# Fitting a nanobody to a ribonuclease P protein

How does a binder grip a surface where oily side chains lie among positive charges? The ribonuclease P protein component from Chloroflexota poses this problem: the site combines hydrophobic residues on a helix and neighbouring strands with many arginines and lysines. Covering the former can be favourable, but burying the latter without polar partners is costly.

Target sequence: MSIQRIGREQRLRLKSDFENLRDQGKSRSNTFLVVRTVPNGLKHSRYGFIVSKRTSPLAVNRNRIKRILRDVISRIPLREERDILFIARKSALNATHAELLNATWHLCNKLELLHADGRETTTSKLR

Starting nanobody: QVQLVESGGGLVQAGGSLRLSCAASRRASMFFSMAWFRQAPGKEREFVAKISIMADETTYGDSVKGRFTISRDKGKNTVYLQMDSLKPEDTAVYYCAADSHYSDSTSESAFDYWGQGTQVTVSS

Predicted starting complex, target first:
């Protein structure tokens, strides 16, 4: 019965969005991927995913990795008001879902992209 | 069209230093990396150094590691190559390159845009 949840996700598409990430953003990376981010001045976050033909020439492999990364970020409590770019490296082609989840979570934490939930645990004693 | 323009080449004594610069137009395609390659007479073009703009990472060829430093101006399409402890073997034409597609490769085929080169000559 309740099958909707067809909300449209804001996606990074404009050349100027990527130029702003390049010029003003900061990044962290590991073996599997790069995460780059910049404040966007909006009320919501926007996401971009890059898997280059240089990483894999086969579109099916690039699309598979993008699908895995979209699922991975859906499991991470990401904050709002950020443009966030995820770039897959060659090692991501052979990574498991768990490896990509852990790697993405770690990088997002280093970039302070996690929702405030994790930042308030010790100061919110019972009242 | 994207233009990459190198400068800073010249003649220097062994043990000396030079700093190369490469500037790109502001209307260039989005660059993921910028790099330096070099070619000595009779040799193949050799990877020297790469800076990944999107990853904030640098990579060096084995023959220059520890002697050369690649850097960039944040917010600009300008990259530099500081070359210290120069040797006669560093004599070459140095080329600036850039890619418009993300790649971890240091192969020249990974780069879409190339400058015309600047000569560096190291005398003994």
């Amino acid at each position: 019965m309740s099958i909707q949840r067809i909300g449209r996700e804001q996606r990074l598409r404009l050349k100027s969005d990527f130029e702003n990430l390049r010029d003003q953003g900061k990044s962290r990376s590991n073996t599997f991927l790069v995460v780059r981010t910049v404040p966007n001045g909006l009320k919501h976050s926007r996401y971009g995913f890059i898997v280059s033909k240089r990483t894999s020439p086969l579109a099916v492999n690039r699309n598979r990795i993008k699908r895995i990364l979209r699922d991975v970020i859906s499991r991470i409590p990401l904050r709002e008001e950020r443009d966030i770019l995820f770039i897959a490296r060659k090692s991501a082609l052979n990574a498991t879902h768990a490896e990509l989840l852990n790697a993405t979570w770690h990088l997002c934490n280093k970039l302070e992209l996690l929702h405030a939930d994790g930042r308030e645990t010790t100061t919110s004693k019972l009242r | 069209q994207v233009q990459l323009v190198e400068s800073g080449g010249g003649l220097v004594q062994a043990g000396g230093s030079l700093r190369l610069s490469c500037a790109a137009s502001r209307r260039a395609s989005m660059f993921f990396s910028m790099a330096w390659f070099r070619q000595a007479p009779g040799k193949e073009r050799e990877f020297v150094a790469k800076i990944s703009i999107m990853a904030d990472e640098t990579t060096y060829g084995d023959s220059v590691k520890g002697r050369f430093t690649i850097s960039r101006d944040k917010g600009k399409n300008t990259v530099y190559l500081q070359m210290d402890s120069l040797k006669p073997e560093d004599t070459a034409v140095y080329y600036c390159a850039a890619d418009s597609h993300y790649s971890d490769s240091t192969s020249e085929s990974a780069f879409d845009y190339w400058g015309q080169g600047t000569q560096v000559t190291v005398s003994s």

All structures here are computer models, and every effect on binding is predicted from them, not measured. Numbering runs sequentially along each chain, without an antibody scheme. CDR1, CDR2 and CDR3 are the nanobody's binding loops, and residues are the nanobody's unless assigned to the target. Each step modifies the best design so far and is compared with it.

## Step 1: M30F + H101F + D104E

M30F + H101F + D104E is predicted to diminish binding. In CDR1, Phe30 rests on target Phe18, as methionine did. In CDR3, Phe101 lies against target Arg54, while Glu104 keeps the salt bridge to target Arg89 and adds a hydrogen bond to the backbone of target Lys90. These contacts do not explain the loss. The starting design stays.

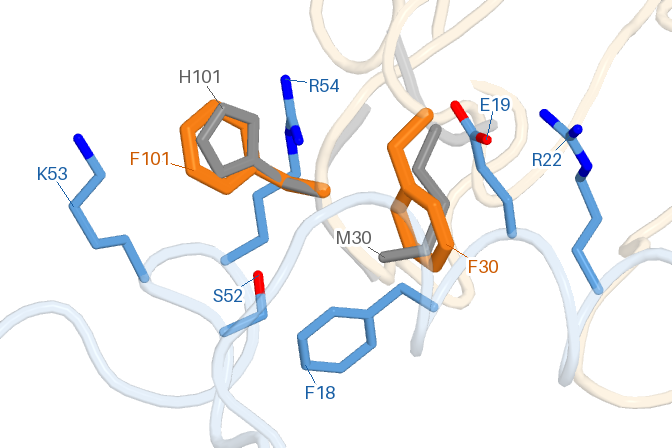
M30F and H101F near target Phe18 and Arg54, with old side chains gray, new ones orange and target residues blue. The close-ups each come from a single predicted structure, whose polar contacts are dashed; the discussion ignores those that don't recur across predictions.

## Step 2: H101E

On its own, H101E is predicted to boost binding. Histidine only grazed target Ser52 and Arg54, whereas glutamate settles against Arg54. No salt bridge appears, but a negative charge plausibly suits this basic target loop. Glu101 is carried forward.

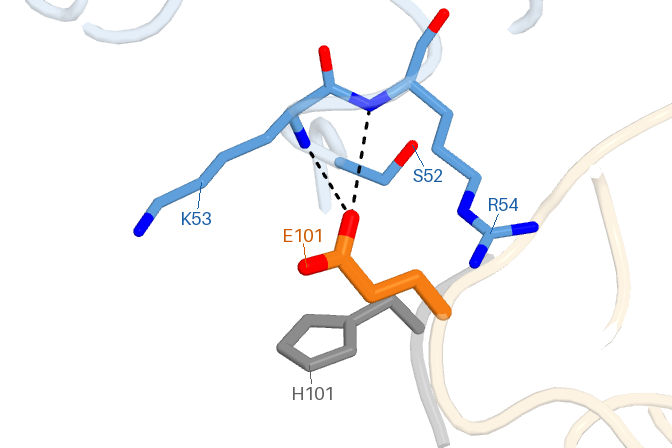
H101E beside target Ser52, Lys53 and Arg54.

## Step 3: I53V + D56G + S103V

I53V + D56G + S103V is predicted to diminish binding sharply, and yields no reliable model of the complex. In CDR2, Ile53 lay against target Arg22, and Asp56 formed a salt bridge with target Arg36; Ser103 in CDR3 made little contact. Losing the aspartate may matter, but the effects cannot be separated. The variant is dropped.

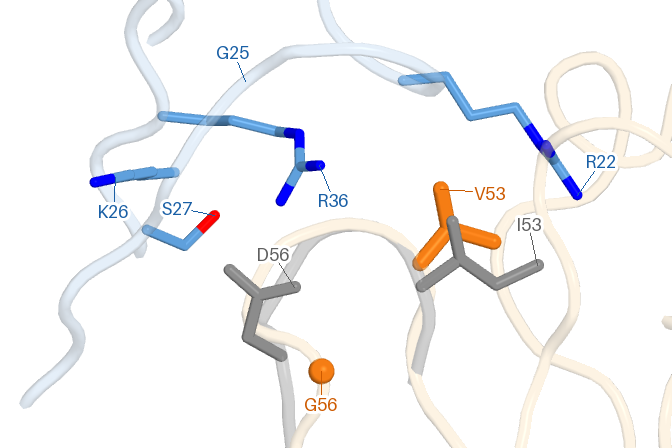
D56G and I53V, superposed on the earlier pose, near target Arg22, Ser27 and Arg36.

## Step 4: D104E

With D104E alone, predicted binding is essentially unchanged. The longer acid preserves the salt bridge to target Arg89 and reaches the backbone of target Lys90. Either acid seems adequate, which hints that the phenylalanines caused the loss in step 1. Asp104 stays.

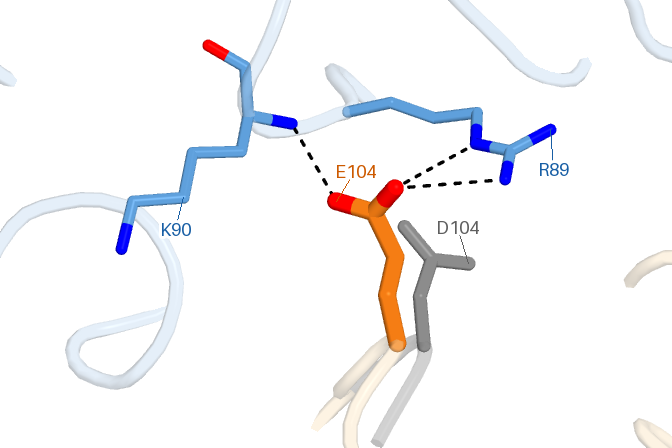
D104E beside target Arg89 and Lys90.

## Step 5: M54F + Y102F

The pair M54F + Y102F is predicted to boost binding. In CDR2, Phe54 keeps methionine's contacts with target Arg22, Arg36 and Ile87, and extends to target Leu85. In CDR3, Phe102 covers target Val34 and Ile87 as tyrosine did. Fuller hydrophobic packing is a reasonable explanation, though neither substitution is tested alone. Both are kept.

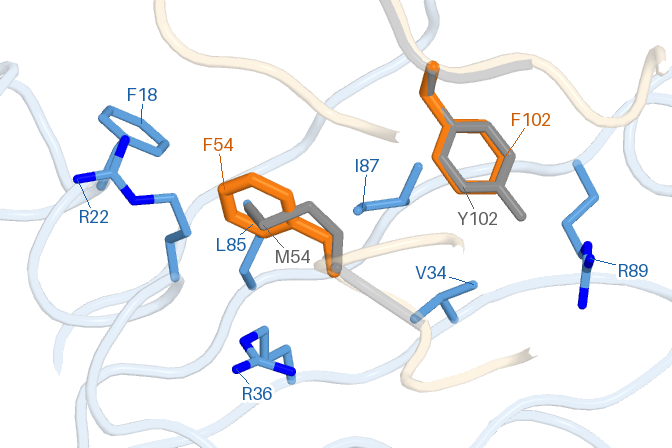
M54F and Y102F among target Arg22, Val34, Arg36, Leu85 and Ile87.

## Step 6: F32M + D99N + F102V

F32M + D99N + F102V is predicted to diminish binding greatly, leaving the docking uncertain. Phe32 in CDR1 covered target Ile50, Phe102 covered target Val34 and Ile87, and Asp99 in CDR3 scarcely met target Arg54. Removing both rings probably strips away useful packing. The trio is discarded.

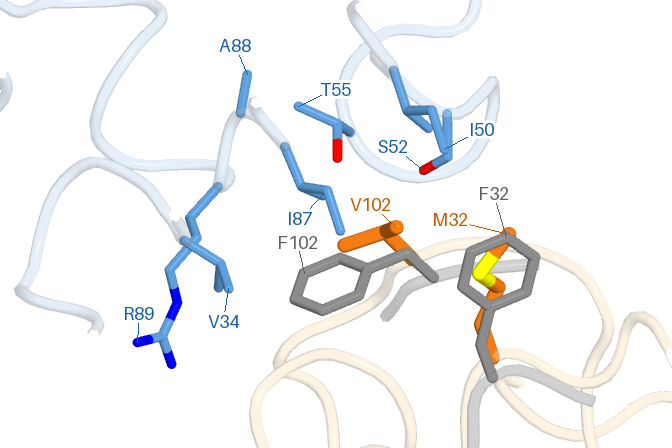
F102V and F32M near target Val34, Ile50 and Ile87.

## Step 7: A110D

A110D makes no appreciable difference to predicted binding. This CDR3 position keeps its backbone hydrogen bond to target Arg54 and gains packing and a salt bridge there. The cost of shedding water from the charges may offset their attraction. Ala110 remains.

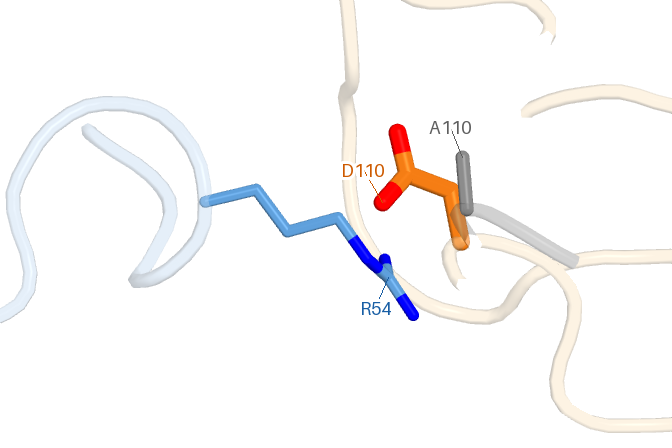
A110D beside target Arg54.

## Step 8: F32Y + A55L

For F32Y + A55L, the prediction is greatly diminished binding. Tyr32 still meets target Ile50, and Leu55 in CDR2 still meets target Val34, but Phe54 loses its backbone hydrogen bond to target Arg36. The added bulk may displace CDR2, or the hydroxyl may suit its oily neighbour poorly. Neither is kept.

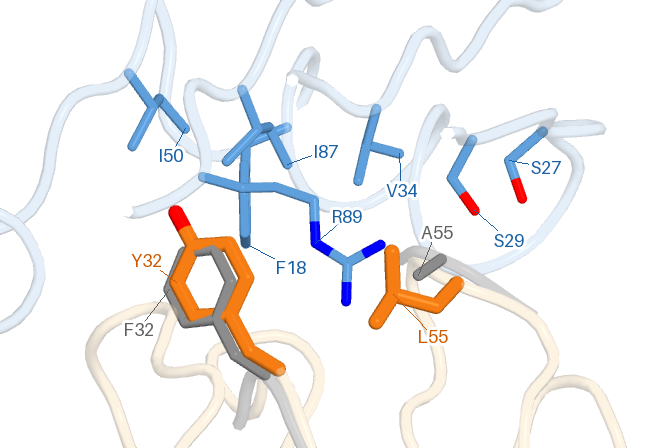
A55L and F32Y near target Val34 and Ile50.

## Step 9: M30V + F31L + I53L

Together, M30V + F31L + I53L are predicted to boost binding. Val30 touches target Lys15 and Phe18, where methionine spanned target Phe18, Glu19 and Arg22. Leu31 remains peripheral, and Leu53 stays against target Arg22 but loses a backbone hydrogen bond to target Arg36. Phe54 now also reaches target Phe18, suggesting a better collective fit against the helix. All three are carried forward.

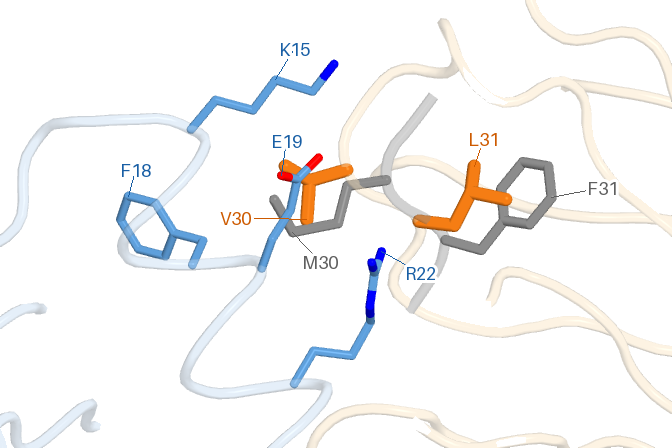
M30V and F31L near target Lys15, Phe18, Glu19 and Arg22.

## Step 10: R27E + L53Q + D104Y

R27E + L53Q + D104Y is predicted to diminish binding markedly. Glu27 in CDR1, like the arginine before it, hardly reaches target Lys15, and Gln53 still lies on target Arg22. Tyr104 touches target Arg89 but cannot form a salt bridge, and Glu57 in CDR2 loses its own bridge to that arginine. Leaving this charge unpaired is a likely cost. The set is dropped.

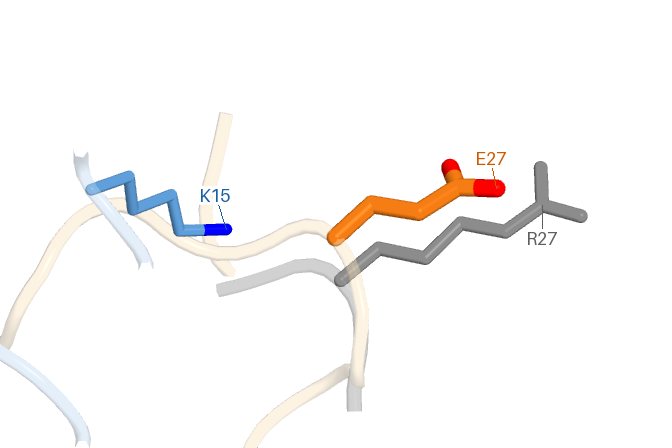
R27E near target Lys15.

## Step 11: L53P + D56G + E57D

L53P + D56G + E57D is predicted to diminish binding severely, with no dependable pose emerging. Leu53 lay on target Arg22, Asp56 engaged target Ser27 and Arg36, and Glu57 engaged target Ser29 and Arg89. Proline and glycine could distort CDR2, while the shorter acid may miss its partners. The loop stays as it was.

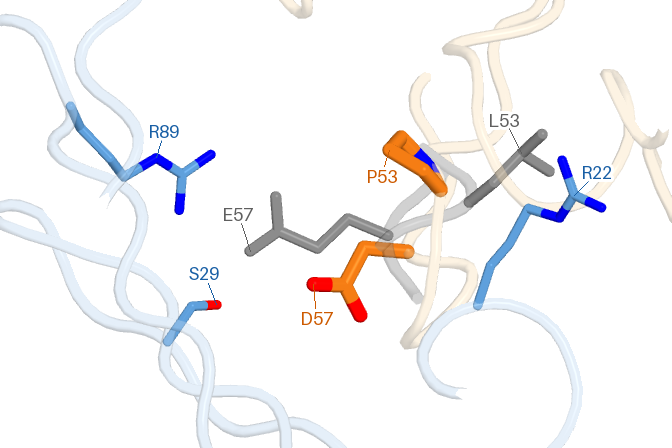
E57D and L53P, superposed on the earlier pose, near target Arg22, Ser29 and Arg89.

## Step 12: F54K + F111I

With F54K + F111I, predicted binding is greatly diminished and the nanobody cannot be placed with confidence. Phe111 in CDR3 only brushed target Arg54, but Phe54 sat among target Phe18, Leu85 and Ile87, flanked by target Arg22 and Arg36. Lysine would presumably suit neither the oily nor the positive neighbours. Both phenylalanines stay.

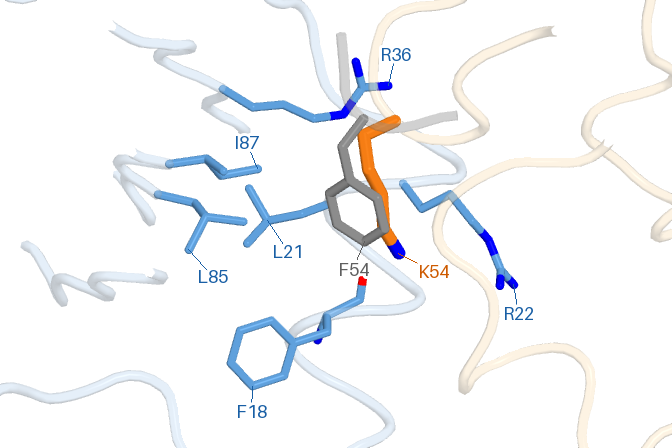
F54K, superposed on the earlier pose, among target Phe18, Arg22, Arg36, Leu85 and Ile87.

## Step 13: V30S + F54L + E101Y

V30S + F54L + E101Y is predicted to diminish binding substantially. Ser30 gives up packing on target Lys15 and Phe18, and Leu54 also loses Phe18. Tyr101 lies against target Lys53 and Arg54, but lacks glutamate's charge and its hydrogen bond to the Lys53 backbone. Any of these losses could contribute. The variant is set aside.

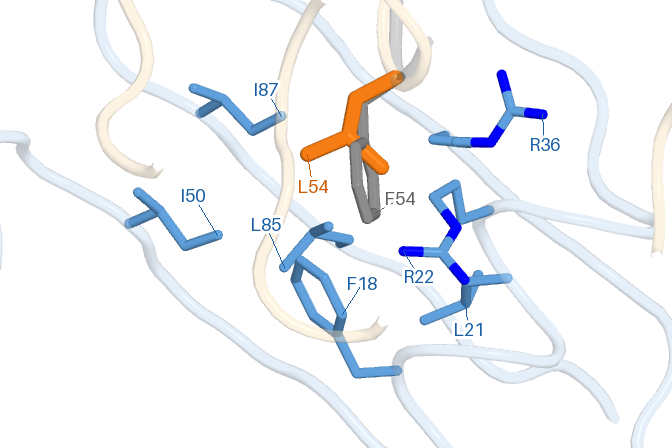
F54L among target Phe18, Arg22, Leu85 and Ile87.

## Step 14: F54L + A55L + F111L

The combination F54L + A55L + F111L is predicted to diminish binding steeply. Leu54 misses target Phe18 and Leu85, and Leu111 remains marginal. Leu55 keeps touching target Val34, but its backbone and Asp56 lose hydrogen bonds to target Ser27. As in step 8, position 55 may be crowded. None is retained.

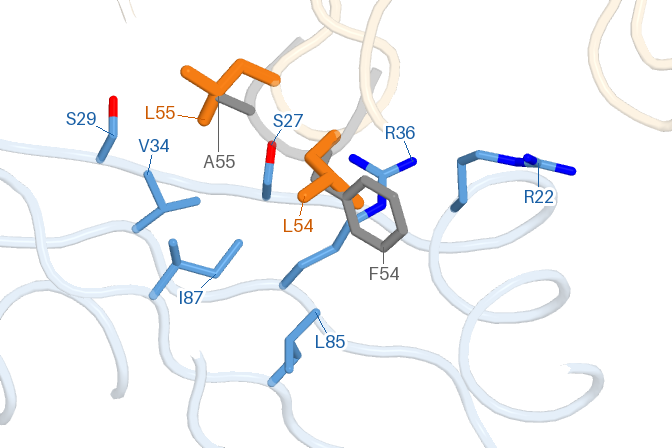
F54L and A55L near target Ser27, Val34, Leu85 and Ile87.

## Step 15: F32L + A110G + F111V

F32L + A110G + F111V is predicted to diminish binding by a wide margin. Leu32 barely reaches target Ile50, which phenylalanine covered. Gly110 keeps the backbone hydrogen bond to target Arg54, while Val111 has no stable target contact. Lost packing is one possible cause, and a looser CDR3 another. The best design so far stands.

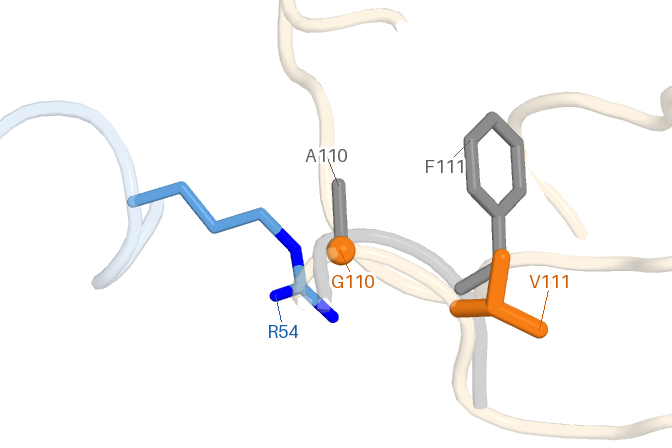
A110G and F111V near target Arg54.

## Step 16: F54T

The single substitution F54T is predicted to diminish binding. Threonine keeps contact with target Ile87 and a backbone hydrogen bond to target Arg36, but loses target Phe18, Arg22, Ser27 and Leu85. It appears too small and polar to fill the space. The loss is milder than in steps 13 and 14, hinting that the substitutions accompanying F54L also hurt. Phe54 stays.

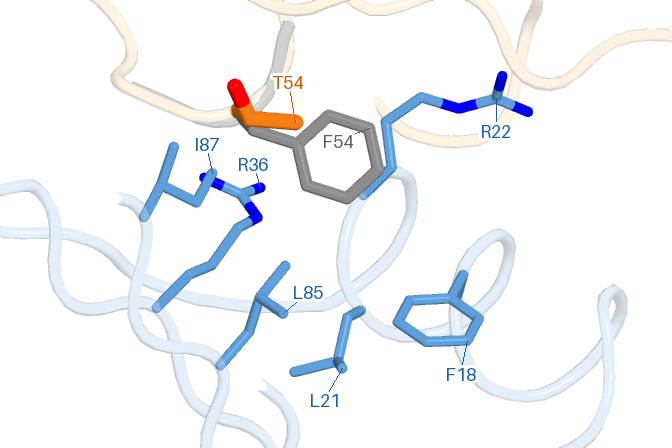
F54T among target Phe18, Arg22, Arg36, Leu85 and Ile87.

## Step 17: A28S + S29R + F102W

A28S + S29R + F102W leaves predicted binding about level. In CDR1, Ser28 loses a backbone hydrogen bond to target Lys15, and Arg29, like serine, only skims that lysine. Trp102 keeps phenylalanine's contacts and adds target Arg89. A larger ring seems tolerated, though gains and losses may cancel. The set is not adopted.

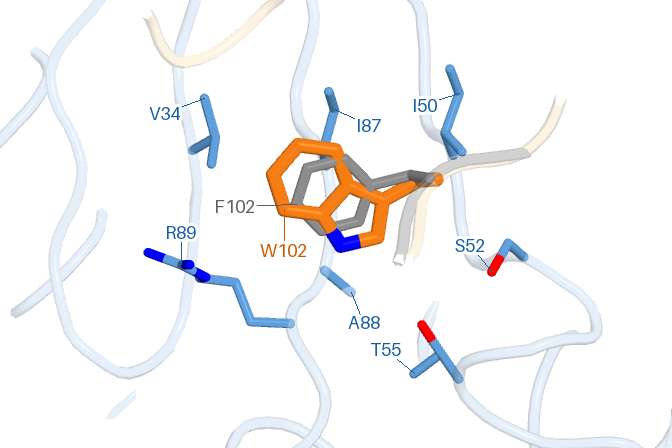
F102W near target Val34, Ile87 and Arg89.

## What this target asks of a binder

The best design overall comes from step 9 and carries M30V + F31L + I53L + M54F + H101E + Y102F. It is predicted to bind far better than the starting nanobody, with a confidently modelled interface.

Final nanobody: QVQLVESGGGLVQAGGSLRLSCAASRRASVLFSMAWFRQAPGKEREFVAKISLFADETTYGDSVKGRFTISRDKGKNTVYLQMDSLKPEDTAVYYCAADSEFSDSTSESAFDYWGQGTQVTVSS

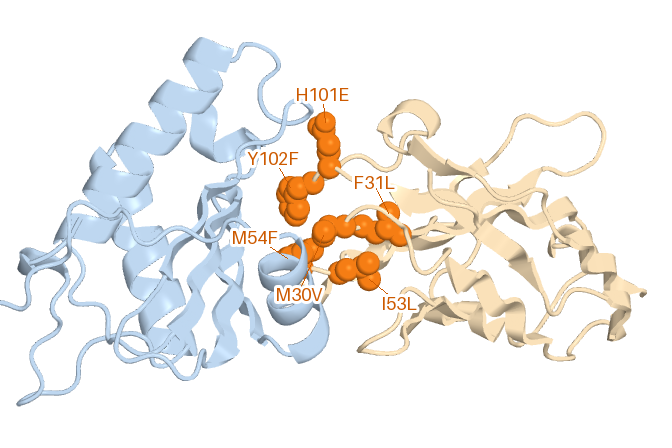
The final complex, with the target pale blue, the nanobody pale orange and side chains that differ from the start as orange spheres.

The predictions favor an aromatic core. Phe54 spans target Phe18, Leu85 and Ile87 between arginines, Phe102 covers target Val34 and Ile87, and Phe32 covers target Ile50. Around it they favor aliphatic residues at 30 and 53, against the target helix, and a small residue at 55.

At the rim they favor acids: Asp56 for target Arg36, Glu57 and Asp104 for target Arg89, and Glu101 and Asp112 by target Lys53 and Arg54. An extra salt bridge need not help, as position 110 shows.

The changes to avoid are shrinking the core rings, making position 54 polar or positive, crowding position 55 and removing paired acids. Most of these cautions rest on combined substitutions; the isolated evidence supports a large hydrophobic side chain at 54 and glutamate over histidine at 101.